# Nanobody substitutions against a molybdopterin synthase sulfur carrier

The target was the sulfur carrier subunit of molybdopterin synthase from Chloroflexota. The site lay along one of its beta strands and took in a nearby loop and the end of a helix.

Target sequence: MLVKVKLFATLRKYLPGATLGTAVDFEVQEGSSLLDLFALLNIPAEEVKLTYVNGIYCDPETILNNADEVGIFPPVGGG

Starting nanobody: EVQLVESGGGVVQPGGSLRLSCVASRIPVRDLNIAWYRQTPGNQRDWLATIASGGNTAYADSVKGRFTVSRDNAKNTVYLQMNSLRPEDTALYYCRDMISGYWGQGTLVTVSS

Folding the sequences together gives this model.
Amino acid sequence: MLVKVKLFATLRKYLPGATLGTAVDFEVQEGSSLLDLFALLNIPAEEVKLTYVNGIYCDPETILNNADEVGIFPPVGGG
Amino acid sequence: EVQLVESGGGVVQPGGSLRLSCVASRIPVRDLNIAWYRQTPGNQRDWLATIASGGNTAYADSVKGRFTVSRDNAKNTVYLQMNSLRPEDTALYYCRDMISGYWGQGTLVTVSS
Repeated sequence: MLVKVKLFATLRKYLPGATLGTAVDFEVQEGSSLLDLFALLNIPAEEVKLTYVNGIYCDPETILNNADEVGIFPPVGGG
Repeated sequence: EVQLVESGGGVVQPGGSLRLSCVASRIPVRDLNIAWYRQTPGNQRDWLATIASGGNTAYADSVKGRFTVSRDNAKNTVYLQMNSLRPEDTALYYCRDMISGYWGQGTLVTVSS
């Protein structure tokens, strides 16, 4: 299943080829959580302050659905 | 601007193995998120496996335990090792850079006795 991922501030280092301000498509197995997505991207959970799914604030155990739009933010705004 | 070329497809008997290659150009493969897909005639492309820029991997349940994605940064290449092949694995196999959306041209795998 496909999800759209946008990393903010300092987290953008985990998608080094991505254009600033754009979402990147990722394939994950159906039933994957936000935590599974962080692991695929090699993002330590402690570097994530908050996550939005389709504009709604979600906990890391949240199960993703096909075509979900995910925004991931660090504890300190990047720069 | 990234370019991807798949190779390693061929004809193999059921139970056999193949290793597919996806050679990237212009961008180091360690900076890419590469996914493998396959397609049969009249169907959508099915996702199989991903290797993210950090080296972590994910697999579709349909191929988990049989297929392994890996990469060699020195050769700028992503591999798909396919074991225990079955006739239903017969398809055109593609690699895709998920950041740019670029698709390779595909390599054909036929599993037939």

Structures and outcomes were all computed, not measured, with each substitution's effect inferred from how a model judged the interface. Numbering is sequential along each chain and follows no antibody scheme.

In the starting design, the nanobody's Asn33 in CDR1 and Met98 in CDR3 met the target's strand at Phe26 and Asp25, respectively. From the framework, Tyr37 hydrogen bonded to target Glu27, Trp47 lay across target Glu27, Val28 and Gln29, and the backbone of Asp61 hydrogen bonded to target Gln29. In CDR2, Ala52, Asn56 and Ala58 gathered around the target's helical Leu40, while Ile99 in CDR3 reached the target's loop at Gly17. Each variant was compared with the working design, meaning the best one up to that point.

## The CDRs around the target's strand and helix

Glycine in place of Ala58, in CDR2, made the nanobody far less likely to bind, by the model. The alanine methyl had rested against target Leu40, and without it no reliable binding arrangement emerged. Losing that nonpolar contact, loosening the backbone, or both could have been responsible.

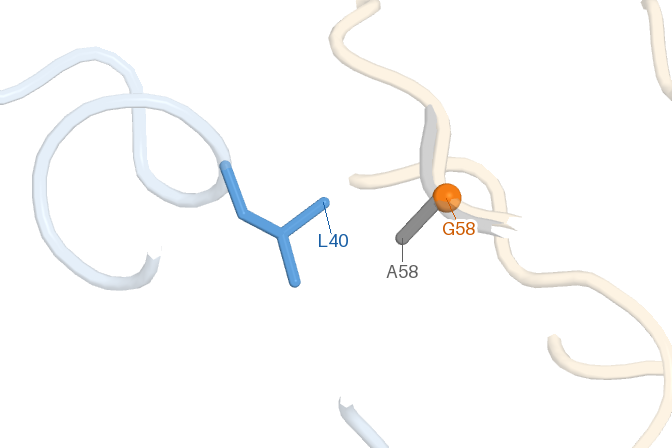
Glycine (orange) in place of Ala58 (gray), overlaid on the earlier pose, with target Leu40 (blue). Only one of the repeated predictions is pictured each time, with dashes for its possible hydrogen bonds; the text counts only contacts that most of the models share.

With valine in place of Asn33, in CDR1, the model found binding far more likely. Both side chains sat against target Phe26, so the partner stayed the same while the chemistry changed. A compact hydrocarbon probably suited the aromatic ring better than an amide, which is costly to bury without hydrogen bonds. This variant became the working design.

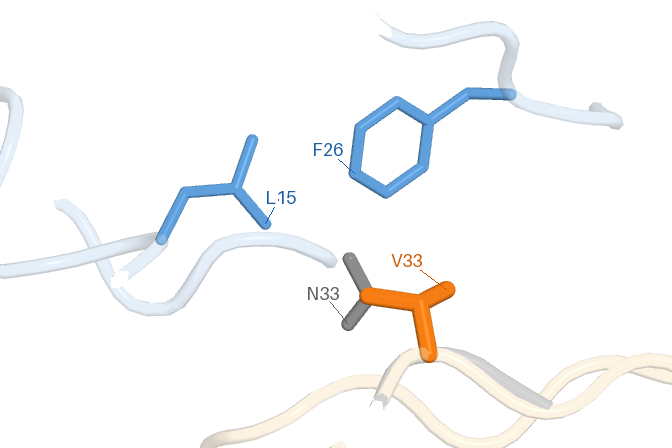
Valine in place of Asn33, with target Leu15 and Phe26.

Valine in place of Thr57, in CDR2, left the predicted chance of binding about the same. Either residue only grazed target Leu40. Elsewhere, the nanobody's Thr50 gained a hydrogen bond to the backbone of target Glu27, and its Ser53 met target Pro16, but these brought no evident benefit. Thr57 stayed.

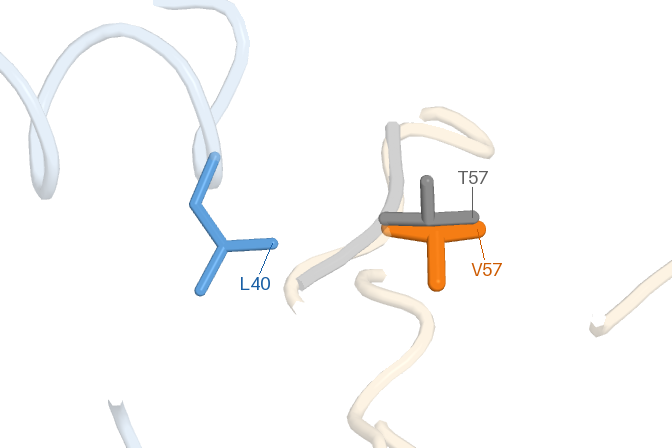
Valine in place of Thr57, with target Leu40.

Lysine in place of Arg96, in CDR3, made binding neither more nor less likely in the model. Arginine had only brushed target Asp25, and lysine kept the positive charge without any consistent target contact. That marginal touch seemed dispensable, and the substitution was not kept.

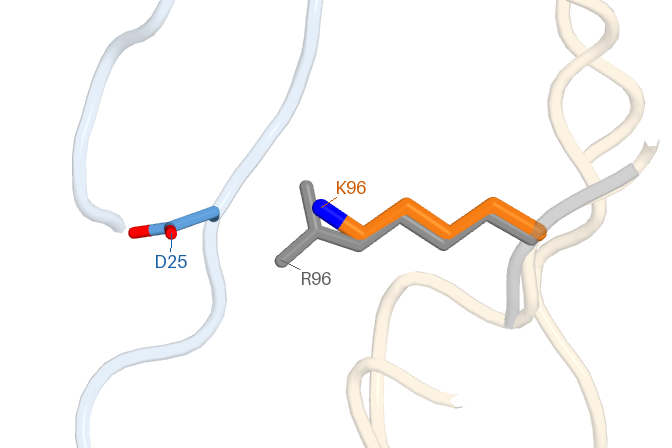
Lysine in place of Arg96, with target Asp25.

Tyrosine in place of Arg96 gave a variant predicted to be far less likely to bind. The model could no longer place the nanobody with confidence, which losing a faint contact with target Asp25 hardly explained. Given the lysine result, the position may have needed a positive charge or a flexible chain.

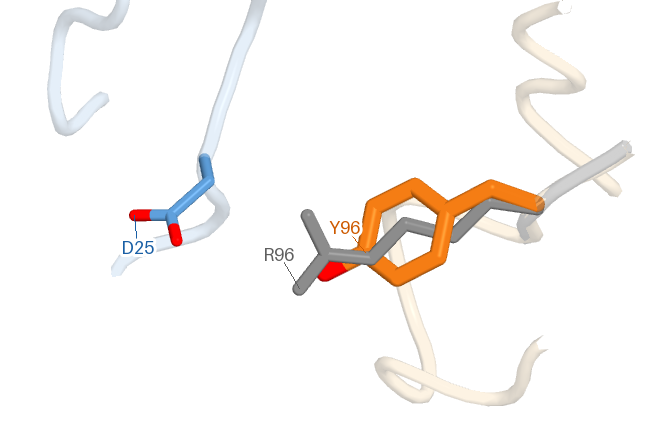
Tyrosine in place of Arg96, overlaid on the earlier pose, with target Asp25.

## CDR2 at the end of the helix

Histidine in place of Ala58 sharply lowered the modelled likelihood of binding. The histidine still touched target Leu40 and even added a hydrogen bond to the backbone of target Gln29. However, the nanobody shifted, and its Ala52 and Asn56 both came away from Leu40. The ring apparently needed more room than the original arrangement offered.

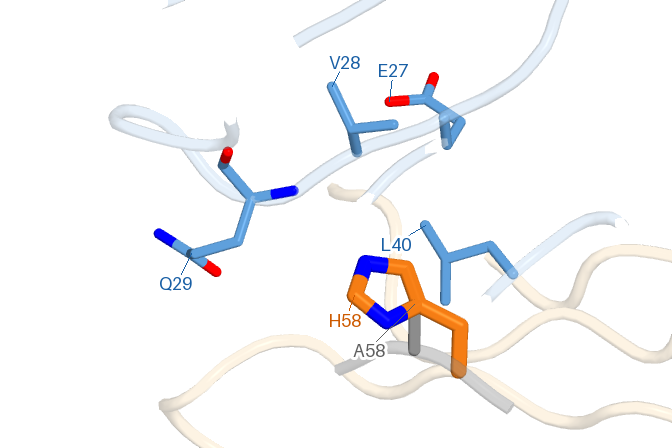
Histidine in place of Ala58, with target Glu27, Val28, Gln29 and Leu40.

Phenylalanine in place of Asn56, also in CDR2, was judged far less likely to bind by the model. Asparagine had hydrogen bonded to the backbone of target Ala39 while leaning on Leu40, whereas the variant had no dependable placement. A phenyl ring cannot make that bond, and its bulk may have added to the trouble.

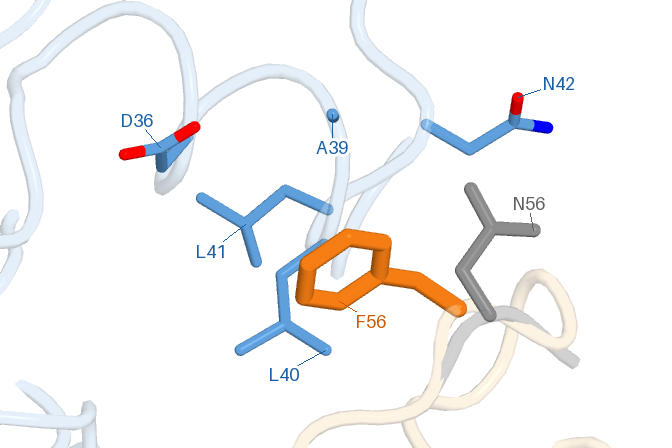
Phenylalanine in place of Asn56, overlaid on the earlier pose, with target residues including Ala39, Leu40 and Asn42.

Predicted binding became much less likely with proline in place of Asn56. No convincing complex formed. Proline lacks the side-chain amide that had reached target Ala39, and its constrained backbone could also have distorted CDR2.

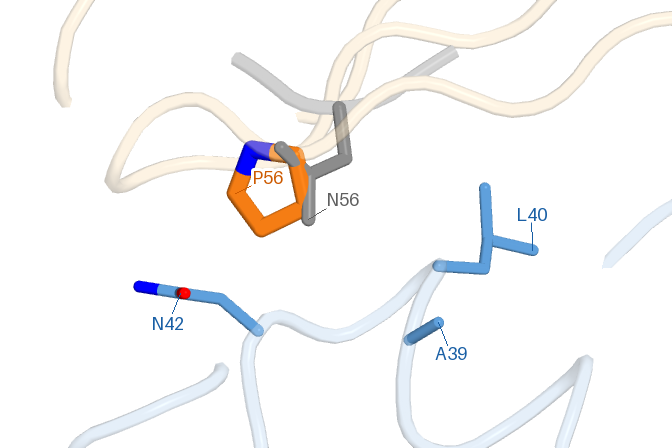
Proline in place of Asn56, with target Ala39, Leu40 and Asn42.

## The patch around target Phe26 and Leu40

Threonine in place of Val33 made the nanobody less likely to bind, according to the model. The contact with target Phe26 persisted. Threonine has nearly the shape of valine but carries a hydroxyl where valine has a methyl, so the comparison suggested that this spot preferred a nonpolar surface.

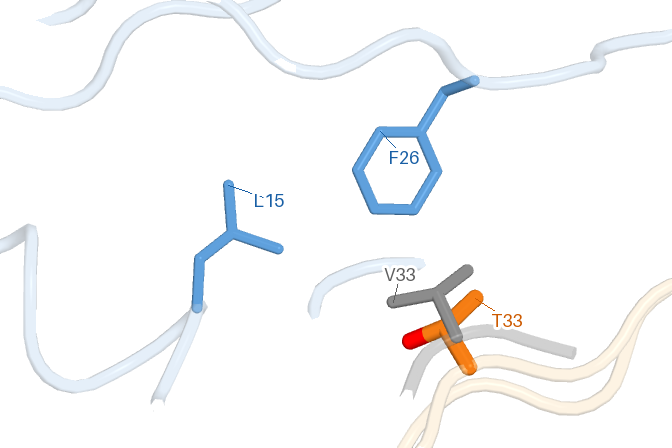
Threonine in place of Val33, with target Leu15 and Phe26.

The model rated tyrosine in place of Ala58 far less likely to bind. Where alanine had fitted against target Leu40, the large ring left no trustworthy arrangement. Together with glycine and histidine, this pointed to a space suited to about a methyl group.

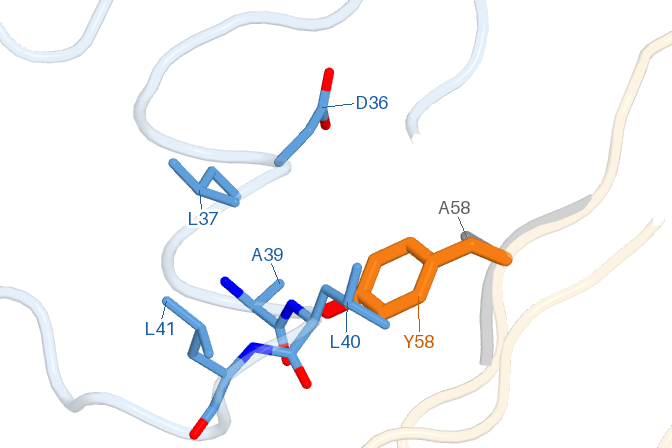
Tyrosine in place of Ala58, overlaid on the earlier pose, with target residues including Asp36, Ala39 and Leu40.

Isoleucine in place of Thr50, in CDR2, brought a large fall in the predicted chance of binding. Threonine had made only glancing contact with target Glu27, yet the variant could not be positioned reliably. That contact did not account for the result, though the extra bulk or missing hydroxyl might have mattered.

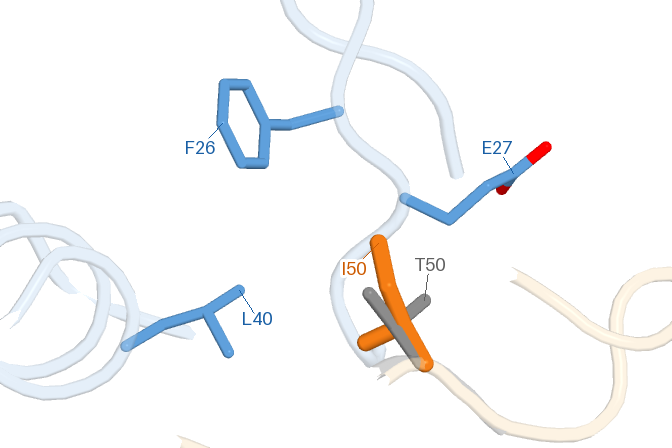
Isoleucine in place of Thr50, overlaid on the earlier pose, with target Phe26, Glu27 and Leu40.

## The target's loop and the flanks of CDR2

Leucine in place of Asp31, in CDR1, made binding more likely, by the model. Aspartate had skimmed target Pro16 and Gly17, while leucine settled against Pro16. The proline ring offers a nonpolar surface, which plausibly suited leucine better than a charged carboxylate. Leu31 joined Val33 in the working design.

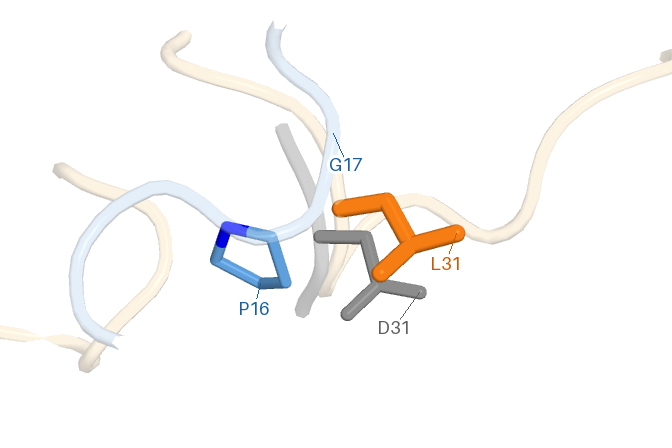
Leucine in place of Asp31, with target Pro16 and Gly17.

With aspartate in place of Tyr59, in CDR2, the nanobody was predicted to be about as likely to bind as before. Both residues scarcely reached target Gln29, which may be why so different a side chain mattered so little. Tyr59 was retained.

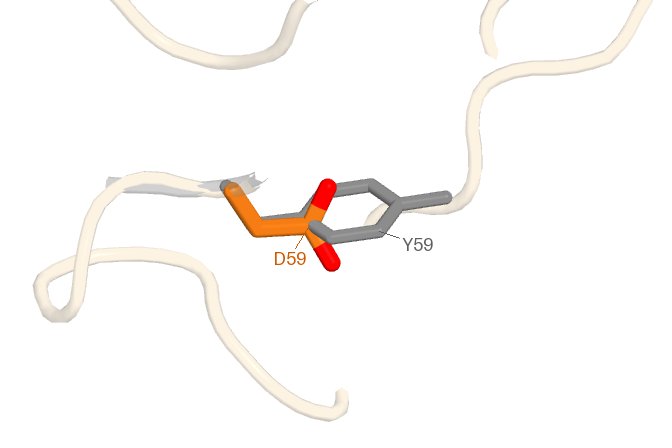
Aspartate in place of Tyr59, with no target residue near enough to draw.

Tryptophan in place of Ala52, in CDR2, left the nanobody far less likely to bind in the model. Alanine had nestled against target Leu40, and the variant found no clear position on the target. The indole was probably too large for such close quarters.

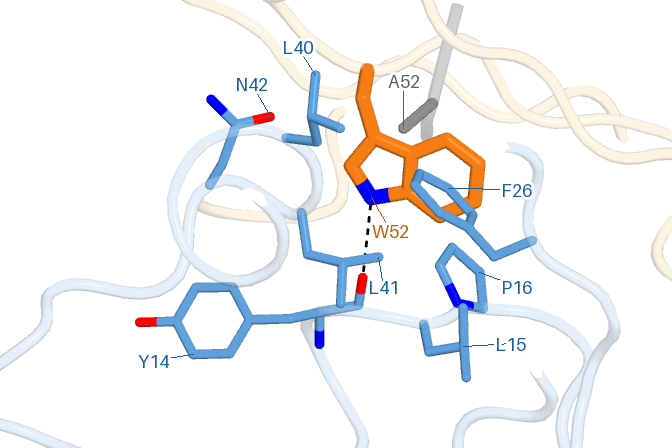
Tryptophan in place of Ala52, with target residues including Leu15, Pro16, Phe26 and Leu40.

Serine in place of Leu31 reduced the computed likelihood of binding. Leucine's contact with target Pro16 disappeared, leaving serine in faint touch with Gly17. This supported the idea that leucine had helped by supplying nonpolar surface, beyond simply removing the original charge.

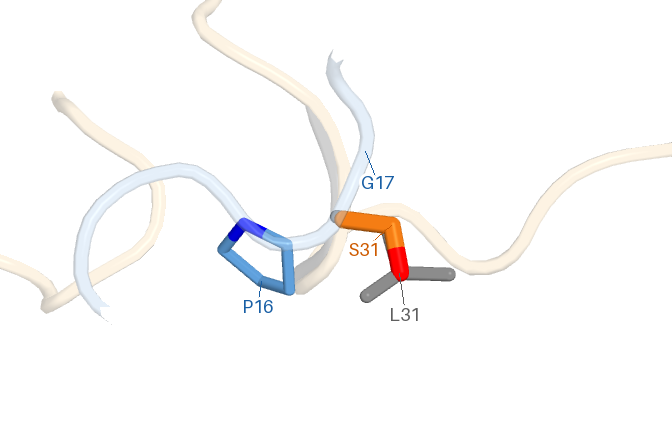
Serine in place of Leu31, with target Pro16 and Gly17.

Arginine in place of Tyr59 made no real difference to the predicted chance of binding, and it was not carried forward. Like tyrosine, it stayed at the fringe of target Gln29. With either charge tolerated, this side chain appeared to contribute little to the interface.

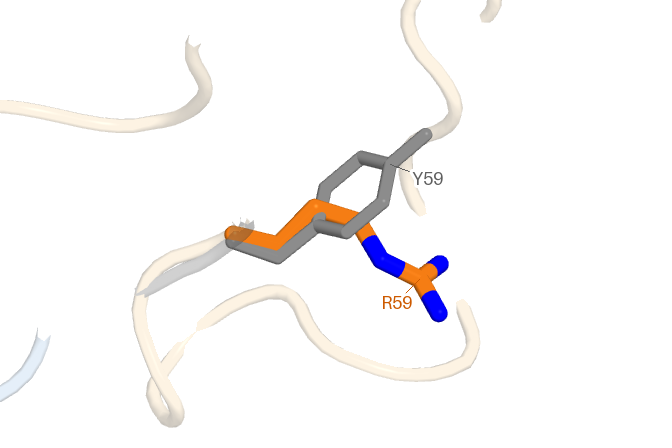
Arginine in place of Tyr59, with no target residue near enough to draw.

## Along the strand and across to the helix

Glutamine in place of Met98, in CDR3, made binding far less likely by the model's estimate. Methionine had lain against target Asp25, whereas glutamine only brushed Val24, Asp25 and Glu27. Although the partner was acidic, a polar residue of similar length did not serve, perhaps because the amide favored water over close contact with the strand.

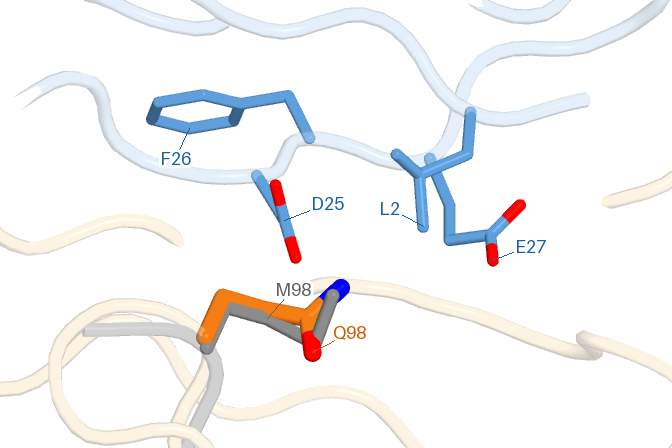
Glutamine in place of Met98, with target Leu2, Asp25, Phe26 and Glu27.

A variant with leucine in place of Asn56 was much less likely to bind, the model indicated. In the working design, asparagine hydrogen bonded to the backbone of target Ala39 and touched Leu40 and Asn42. Leucine yielded no credible complex despite its similar size, which made the lost hydrogen bond the simplest explanation shared with phenylalanine and proline.

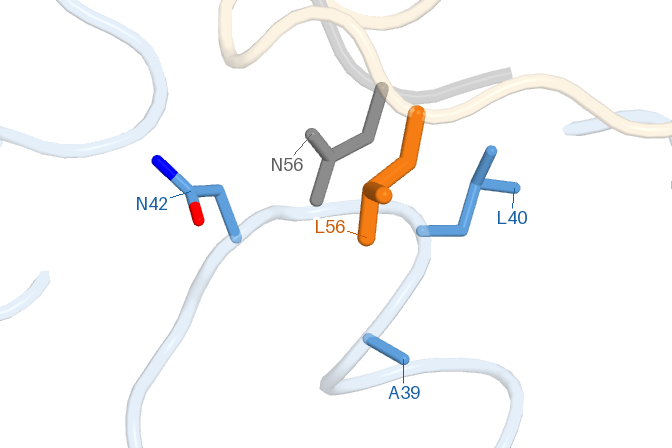
Leucine in place of Asn56, with target Ala39, Leu40 and Asn42.

Isoleucine in place of Val33 cut the modelled chance of binding steeply. It kept the contact with target Phe26 and also reached target Leu15, so no lost contact explained the drop. The extra carbon may have overfilled a space that valine already fitted.

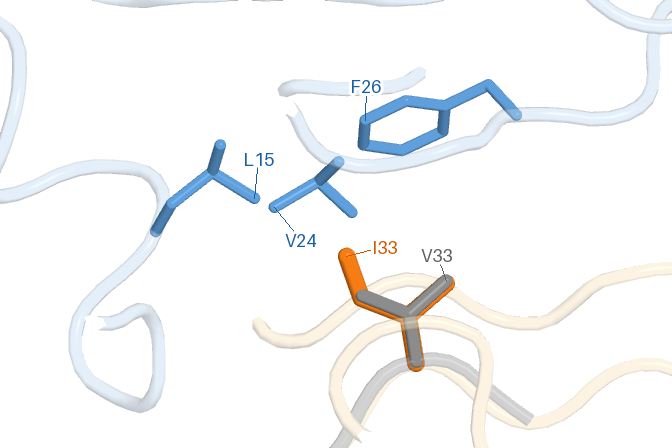
Isoleucine in place of Val33, with target Leu15, Val24 and Phe26.

## The whole interface

The best design carried valine in place of Asn33 and leucine in place of Asp31. By the model, it was far more likely to bind than the starting nanobody, and its interface was predicted with confidence.

Final nanobody: EVQLVESGGGVVQPGGSLRLSCVASRIPVRLLVIAWYRQTPGNQRDWLATIASGGNTAYADSVKGRFTVSRDNAKNTVYLQMNSLRPEDTALYYCRDMISGYWGQGTLVTVSS

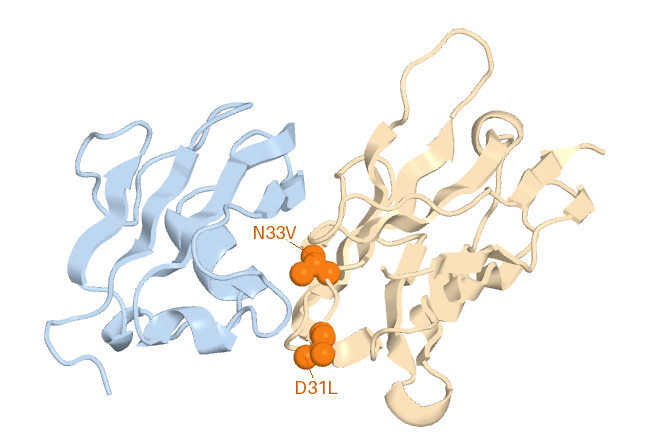
The whole final complex, with the target in pale blue, the nanobody in pale orange and the side chains that differ from the start as orange spheres.

Against this target, the predictions favored closely sized nonpolar side chains on the nanobody: valine at 33 against target Phe26, leucine at 31 against target Pro16, alanines at 52 and 58 against target Leu40, and methionine at 98 against target Asp25. They also favored asparagine at 56, with its hydrogen bond to the backbone of target Ala39. The nanobody's Tyr37, Trp47 and Asp61 held the target from Glu27 to Gln29, its Ser53 met target Pro16, and its Ile99 met target Gly17 and Val24, though none of these was varied.

The nanobody tolerated valine at 57, either charge at 59 and lysine at 96, without predicted gain. The predictions argued against large rings at 52, 58 and 96, glycine at 58, isoleucine at 33 or 50, polar side chains at 31, 33 and 98, and nonpolar replacements at 56. Added contacts alone were a poor guide, since the favored side chains appeared to match both the chemistry and the space available.